Antibody Fv designs against human SUSD2

The target is Sushi domain-containing protein 2 (SUSD2), a human cell-surface protein. The site considered here is mostly loops, with a short stretch of strand and part of a helix.

Target sequence: RLASAFGDPHFVTFDGTNFTFNGRGEYVLLEAALTDLRVQARAQPGTMSNGTETRGTGLTAVAVQEGNSDVVEVRLANRTGGLEVLLNQEVLSFTEQSWMDLKGMFLSVAAGDRVSIMLASGAGLEVSVQGPFLSVSVLLPEKFLTHTHGLLGTLNNDPTDDFTLHSGRVLPPGTSPQELFLFGANWTVHNASSL

Starting heavy-chain and light-chain variable domains: VH: QVTLVESGGGVVQPGRSLRLSCAFSGFSLSTSGVGVGWIRQAPGKGLEWVAHIYWDDDKRYNPALKSRFTISRDNSKNTLYLQMNSLRAEDTAVYFCARDRYYDSGYWAFDIWGQGTTVTVSS VL: DIQMTQSPSFLSASVGDRVSITCKASQGISSYVAWYQQKPGKAPKLLIYAASTLQSGVPDRFSGSGSGTDFTLTISSLQPEDFATYYCQQLNSYPLTFGQGTKLEIK

Modelled complex:
């Protein structure tokens, strides 16, 4: 099952719910206890070509860890465009090869602006550049059914509970754009949980 | 049924200070995706954005005014304030309070406005 | 700062006419544009947000179009209550800026 986050930032959950949340900070996209999978993203204002700050935000980094795997972060590269990949907070080089077999995951890089990550569970992430921001896609195998939480929703074939807060409380269908900030803010990553 | 009502305008001498208030009802600034701000209009002139504040206390200012103007709020009273210091003749304007509303996909607009309060700076 | 330039500054038209007001941004702002109507002695009223989306309660004779740098507000058949001053505003980046206004008068 596929979920994605792209643009300013627009989210499509695993069950197909669409929403936009213009947050700034770090957020939980996905937690799945089944494999101890954690995916987090950073949202920031964009910068116009003339240096002015945009009012809207988008994703600029994503980080992933599953169980005892290495921690991988993919972020926009400073000043040069394209993507940077960090392994356990250290920048990797792909000048000699376009892939790496890491602890608990496999990375590949295409054209300097697309990174694919395959996890031991069969879960996958694809990260690409989209304008001043990232586009992120997450693919989960069937065994994750009923086991996901976060901004990408619950994977249970029921989109009506995709806006489930950290506490378990569910915001109803038709939640206003203003109330969606409550949902987004509820999934904020605090320093102790940051990857 | 959303309303905003400005008060605190008047005639003041250059160099003095003035605090404007905006009492609003029908919504709460504690609601995510809501902001309230100040826009001013000099006599016979266009609209100029002054400052606004969001539900999470994020504050943004027109850079030309930031050194002299401070926006604040009191959520218990549903009230927005604009502290204006070192007033000048060019600050003479009608000052509107307006709700800044989030729609979708990063789109915002000032959807509900008060009727304004007039500030005149002259000797 | 992003400059918003409206054309024309002044427009004279008759009831029933179709009129268009343009707004040009000094750099690309996607569709982050709103349009406002202001009558003398009154506060502005939101007409259009996101360049083309009509605010609730606004008559459908108002429409907006454009993306990038060039934006247009159109009134398809003027009514007596439409004689007012119209402003565009960019909401893409700080500081938020308005066009200088277009005054629409009855001929």
């Amino acid at each position: 099952r596929l979920a994605s986050a792209f643009g300013d930032p627009h989210f499509v959950t695993f069950d197909g719910t669409n929403f936009t949340f213009n947050g700034r900070g770090e957020y939980v996209l996905l937690e799945a206890a089944l494999t101890d999978l954690r995916v987090q993203a950073r949202a920031q204002p964009g910068t116009m070509s003339n240096g002015t700050e945009t009012r809207g935000t988008g994703l600029t980094a994503v980080a992933v860890q599953e169980g005892n795997s290495d921690v991988v972060e993919v972020r926009l590269a400073n000043r040069t465009g394209g993507l940077e990949v960090l392994l356990n907070q250290e920048v990797l080089s792909f000048t000699e090869q376009s892939w790496m077999d890491l602890k608990g995951m496999f990375l590949s890089v295409a054209a300097g602006d697309r990174v694919s990550i395959m996890l031991a569970s069969g879960a996958g992430l694809e990260v690409s550049v989209q304008g001043p921001f990232l586009s992120v896609s997450v693919l989960l195998p069937e065994k994750f059914l009923t086991h996901t939480h976060g901004l990408l929703g619950t994977l249970n074939n029921d989109p009506t509970d995709d806006f489930t807060l950290h506490s378990g409380r569910v915001l109803p269908p038709g939640t206003s754009p203003q109330e969606l900030f409550l949902f987004g803010a509820n999934w904020t990553v605090h320093n102790a949980s940051s990857l | 049924q959303v309303t905003l009502v400005e008060s605190g305008g008047g005639v003041v001498q250059p160099g003095r200070s003035l605090r404007l208030s905006c009492a609003f009802s029908g919504f709460s600034l504690s609601t995510s995706g809501v902001g309230v701000g100040w826009i001013r209009q000099a006599p016979g002139k266009g609209l100029e954005w002054v400052a606004h504040i969001y539900w999470d206390d994020d504050k943004r200012y027109n850079p030309a005014l930031k050194s002299r103007f401070t926006i604040s709020r009191d959520n218990s009273k549903n009230t927005l304030y604009l502290q204006m210091n070192s007033l000048r003749a060019e600050d003479t304007a009608v000052y509107f309070c307006a709700r800044d509303r989030y729609y979708d996909s990063g789109y915002w607009a000032f959807d509900i406005w008060g009727q304004g309060t007039t500030v005149t700076v002259s000797s | 700062d992003i400059q918003m330039t409206q054309s024309p500054s002044f427009l004279s038209a008759s009831v029933g006419d179709r009129v268009s007001i343009t707004c040009k941004a000094s750099q690309g702002i996607s569709s982050y544009v709103a349009w406002y109507q202001q009558k003398p002695g009154k506060a502005p009223k939101l007409l259009i947000y996101a360049a083309s989306t009509l605010q609730s309660g606004v008559p459908d004779r108002f429409s907006g179009s454009g993306s990038g740098t060039d934006f247009t507000l159109t009134i398809s058949s003027l009514q007596p209550e439409d004689f007012a001053t119209y402003y565009c505003q960019q909401l893409n980046s700080y500081p938020l800026t308005f066009g200088q206004g277009t005054k629409l008068e009855i001929k």

Numbering is sequential along each chain and follows no antibody scheme. All structures, and all judgments of whether a mutation helps, hurts or preserves binding, are computed rather than measured.

Trial 1 combines heavy-chain G33F+R101L with light-chain N92S+L96W. The starting design has no reliable placement on SUSD2, so the old residues have no assignable contacts. In the prediction, this variant binds just as poorly. Its placement is also uncertain, and the starting design remains the running best.

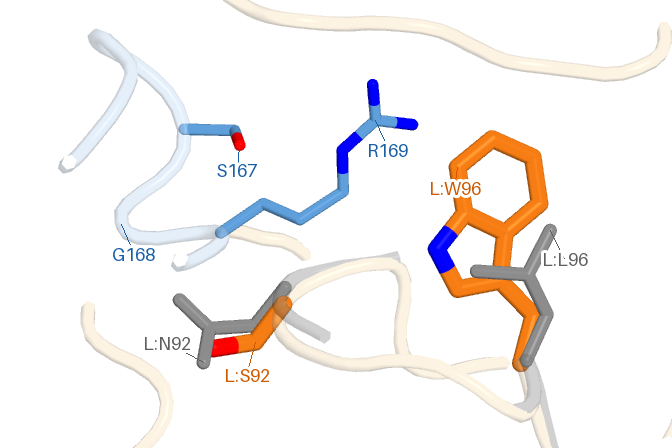
Light-chain N92S+L96W near target S167, G168 and R169, with the old binder overlaid on the new pose, old side chains gray, new ones orange and target residues blue. Dashes in these pictures mark polar contacts in a single prediction; the text follows the consensus of the predictions, so the two can differ.

Trial 2 makes heavy-chain S32Q+D100R+W108E and light-chain L91S+N92F, again at residues without known partners. The predicted consequence is equally poor binding. No dependable pose emerges, and the mutations are dropped.

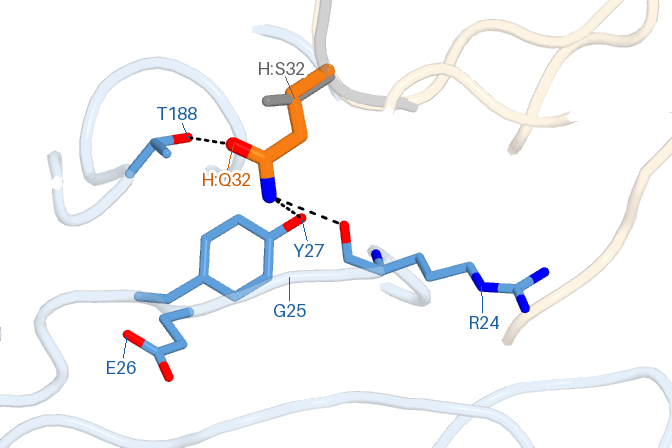
Heavy-chain S32Q near target R24, E26 and Y27, with the old binder overlaid.

Trial 3 rewrites part of CDR-H3, whose contacts are undefined, with heavy-chain Y102G+D104Y+S105D+G106S+Y107G. The computed outcome is an improvement in binding, and this becomes the running best. Moving the loop's aromatic rings, charge and glycines may change its preferred shape, but the pose remains too uncertain to explain the gain or credit any one mutation.

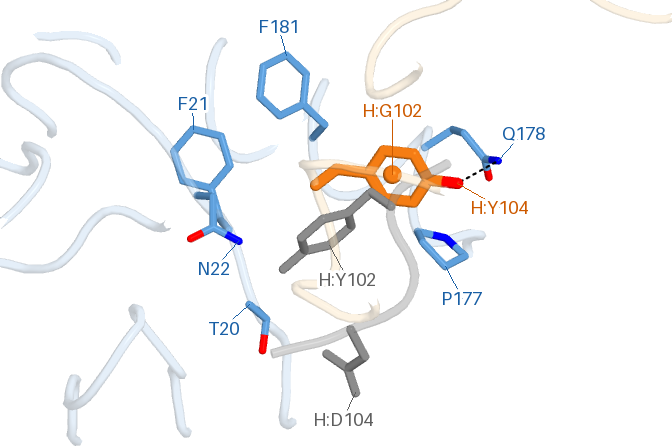
Heavy-chain Y102G+D104Y beside target F21, N22, P177 and F181.

Trial 4 tests heavy-chain W55Y+G102Y, shrinking a CDR-H2 aromatic and restoring a CDR-H3 tyrosine. Neither old residue has established contacts. The model suggests that affinity stays about where it was. The placement is still unresolved, and neither mutation is kept.

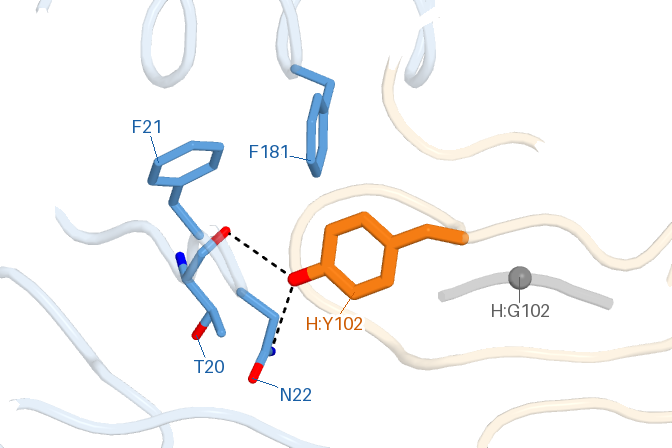
Heavy-chain G102Y with target T20, F21, N22 and F181.

Trial 5 applies heavy-chain W55Y+G102Y+Y104D to the same unplaced design. The modelled variant looks neither better nor worse as a binder and is set aside. Its pose is unreliable too, but the result hints that the gain in trial 3 does not rest on heavy-chain G102 and Y104 alone.

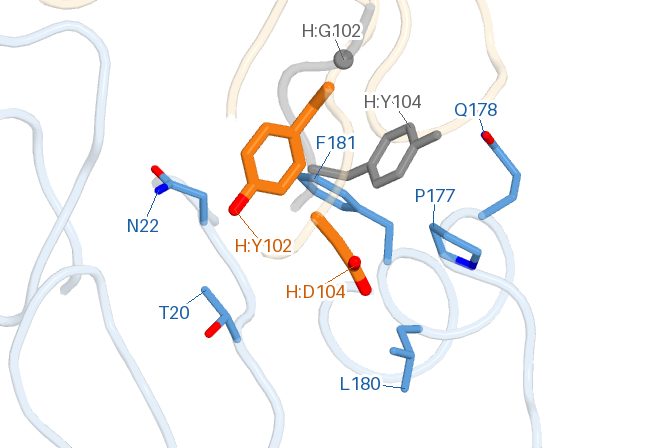
Heavy-chain G102Y+Y104D near target N22, P177, Q178 and F181.

Trial 6 enlarges a CDR-H2 aromatic of unknown contacts with heavy-chain Y54W. Predicted binding is roughly preserved. There is still no trustworthy geometry to interpret, and the tyrosine stays.

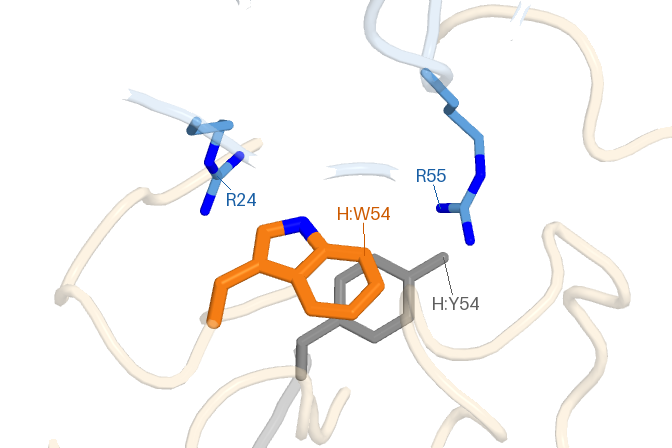
Heavy-chain Y54W beside target R24 and R55.

Trial 7 makes light-chain Y94W in CDR-L3, where the tyrosine has no defined partners. The computed outcome is a large improvement in binding, giving a new running best. The complex now has a credible pose, in which light-chain W94 lies against target E53 and R55 and forms a backbone-to-backbone hydrogen bond with E53. The broader ring may help settle the antibody against these long side chains, since the hydrogen bond itself does not require tryptophan.

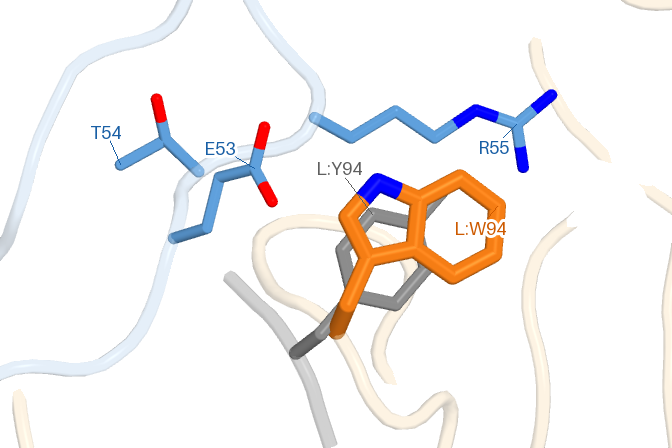
Light-chain Y94W with target E53, T54 and R55.

Trial 8 tests heavy-chain W55Y+D105S. W55 rests on target F181, while D105 only grazes target T20, N22 and P177. The model suggests that affinity is probably lower, so the pair is not kept. Y55 still meets F181, and S105 brushes T20 and N22. Heavy-chain Y104 gains hydrogen bonds to the target backbone at P177 and Q178, but heavy-chain S106 loses its bond to N22, which may outweigh them.

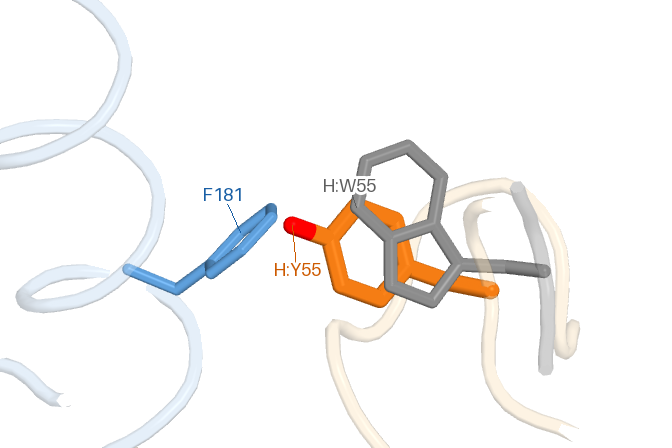
Heavy-chain W55Y beside target F181.

Trial 9 makes heavy-chain Y54W+G102Y. Y54 hydrogen-bonds to target R55, which G102 lightly contacts. The modelled variant looks like a far worse binder than the running best, and it loses its reliable pose. Added bulk may crowd R55. Both mutations appeared in neutral trials earlier, but those designs had no settled interface to disturb.

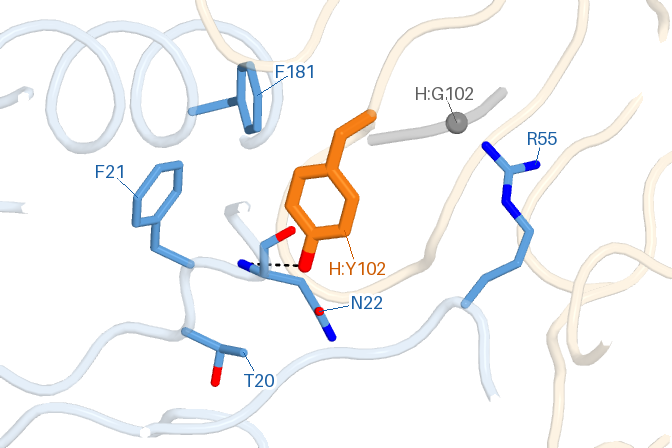
Heavy-chain G102Y near target F21, N22, R55 and F181.

Trial 10 tests heavy-chain Y54W+Y104D. Y54 bonds to target R55, while Y104 sits against target F21, N22, G23 and F181 and hydrogen-bonds to N22 through its backbone. The predicted consequence is weakened binding, and the running best stands. W54 contacts target R24 and R55 without the hydrogen bond, and D104 only skims target P177. The salt bridge from heavy-chain D56 to R24 and the bond from heavy-chain S106 to N22 also disappear. A small charged group plausibly suits this largely nonpolar patch less well than a ring, although either mutation could contribute.

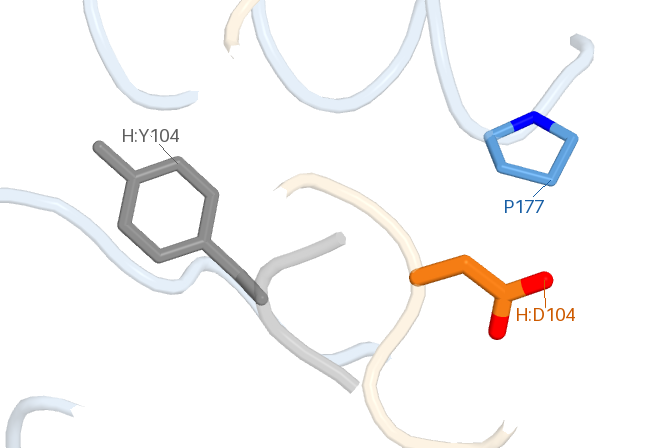
Heavy-chain Y104D near target P177, with the old binder overlaid.

Trial 11 introduces light-chain Q27E+W94E. Q27 touches target M48 and hydrogen-bonds to target N50, while W94 lies against target E53 and R55. Computed binding improves, and the variant becomes the running best. E27 keeps the M48 contact and hydrogen-bonds to both the backbone and side chain of target S49, whereas E94 has only marginal contact with target T52 and R55. Heavy-chain Y103 replaces heavy-chain W55 against target F181, and light-chain Y32 and N92 reach target G56 and T54, respectively. These gains may offset lost heavy-chain salt bridges to target R24 and E53, but the two glutamates' effects cannot be separated.

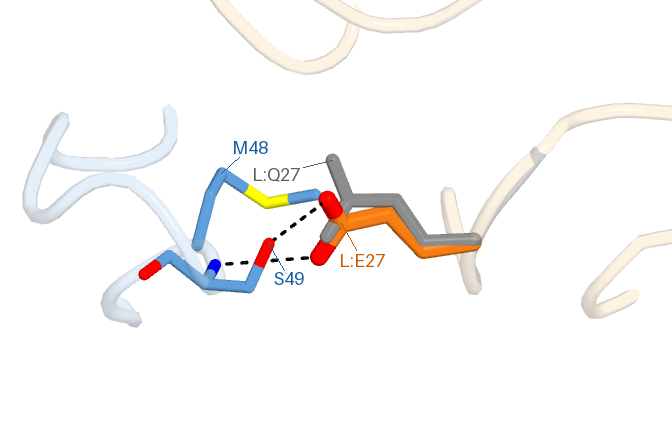
Light-chain Q27E beside target M48 and S49, with the old binder overlaid.

Trial 12 combines heavy-chain H52E+D105S with light-chain E94Y. The old residues touch the target only lightly: H52 at R55, D105 at T20 and P177, and E94 at T52 and R55. The model puts affinity far lower, and the variant is dropped. Y94 makes much the same contacts as W94 did, while E52 and S105 remain marginal. However, heavy-chain Y54 loses its hydrogen bond to R55, and target N22 loses its bond to heavy-chain Y103 and its packing with heavy-chain W108. Those losses may explain the decline.

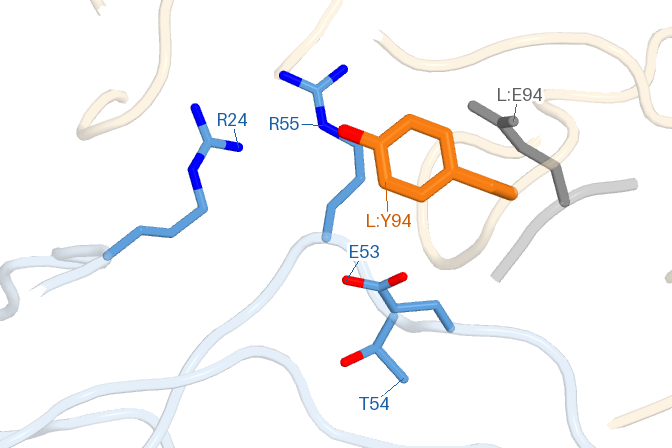
Light-chain E94Y with target R24, E53, T54 and R55.

Trial 13 tests heavy-chain H52E+W55Y+D105S. H52 and D105 have the glancing contacts just described, and W55 now has no consistent partner. The modelled variant looks like a worse binder and is not kept. E52 forms a salt bridge with target R55, Y55 meets target F181, and S105 rests on target P177. Yet heavy-chain Y103 loses its bond to target N22 and its F181 contact, and heavy-chain Y104 leaves P177. The new contacts seem to come at the expense of more useful ones.

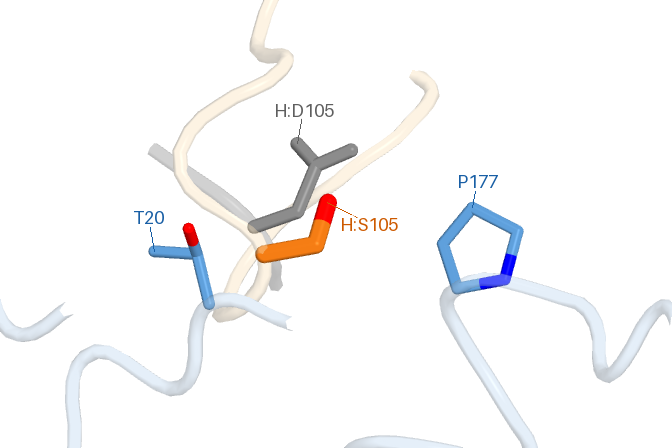
Heavy-chain D105S near target T20 and P177.

Trial 14 makes light-chain L91W, replacing a leucine that just reaches target R55. The predicted consequence is greatly weakened binding, so the leucine stays. The variant cannot be reliably placed. A plausible inference is that tryptophan is too large for the space beside R55.

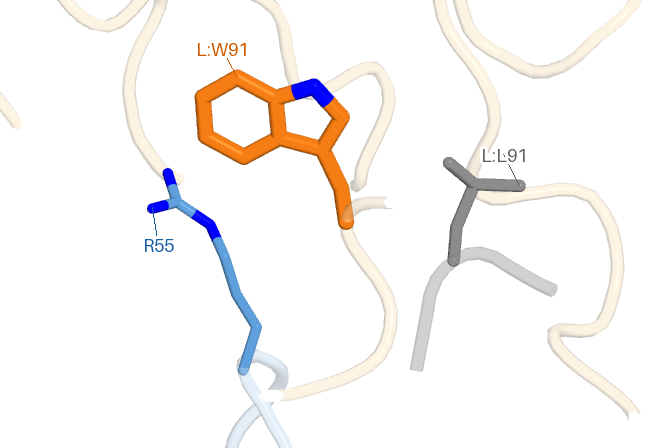
Light-chain L91W beside target R55.

The best design overall comes from trial 11. Relative to the start, it carries heavy-chain Y102G+D104Y+S105D+G106S+Y107G and light-chain Q27E+Y94E. It is predicted to bind far better than the starting design, with moderate confidence in the modelled interface.

Final sequence: VH: QVTLVESGGGVVQPGRSLRLSCAFSGFSLSTSGVGVGWIRQAPGKGLEWVAHIYWDDDKRYNPALKSRFTISRDNSKNTLYLQMNSLRAEDTAVYFCARDRGYYDSGWAFDIWGQGTTVTVSS VL: DIQMTQSPSFLSASVGDRVSITCKASEGISSYVAWYQQKPGKAPKLLIYAASTLQSGVPDRFSGSGSGTDFTLTISSLQPEDFATYYCQQLNSEPLTFGQGTKLEIK

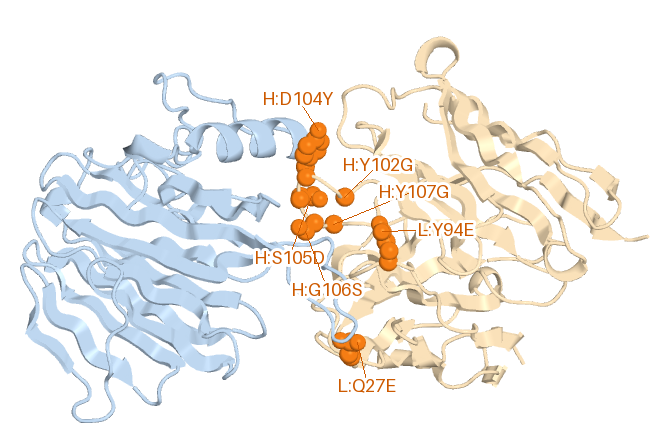
The final complex, with SUSD2 pale blue, the antibody pale orange and side chains that differ from the start as orange spheres.

The predictions favor a binder that surrounds target R55 without crowding it. Heavy-chain D100 supplies a carboxylate for a salt bridge, heavy-chain Y54 a hydrogen-bonding hydroxyl, heavy-chain W108 and light-chain L96 nonpolar packing, and light-chain N92 a backbone hydrogen bond. These roles are read from the modelled structure and are largely untested individually.

They also favor aromatic rings at heavy-chain 103 and 104, which together cover target P177, Q178 and F181 while their backbones bond to target N22. A small polar serine at heavy-chain 106 links N22 and the backbone of target D8. At light-chain 27, glutamate suits target S49 as a hydrogen-bond acceptor and joins light-chain I2 and S93 around target M48. At light-chain 94, tryptophan is favored over tyrosine, and glutamate works alongside light-chain E27.

The predictions disfavor extra bulk near R55, as in light-chain L91W or heavy-chain Y54W+G102Y, and changes that loosen the hold of CDR-H3 on N22. Heavy-chain H52E, Y104D and D105S each accompany such loosening, though none is tested alone. A new salt bridge or added packing elsewhere does not appear to make up for it.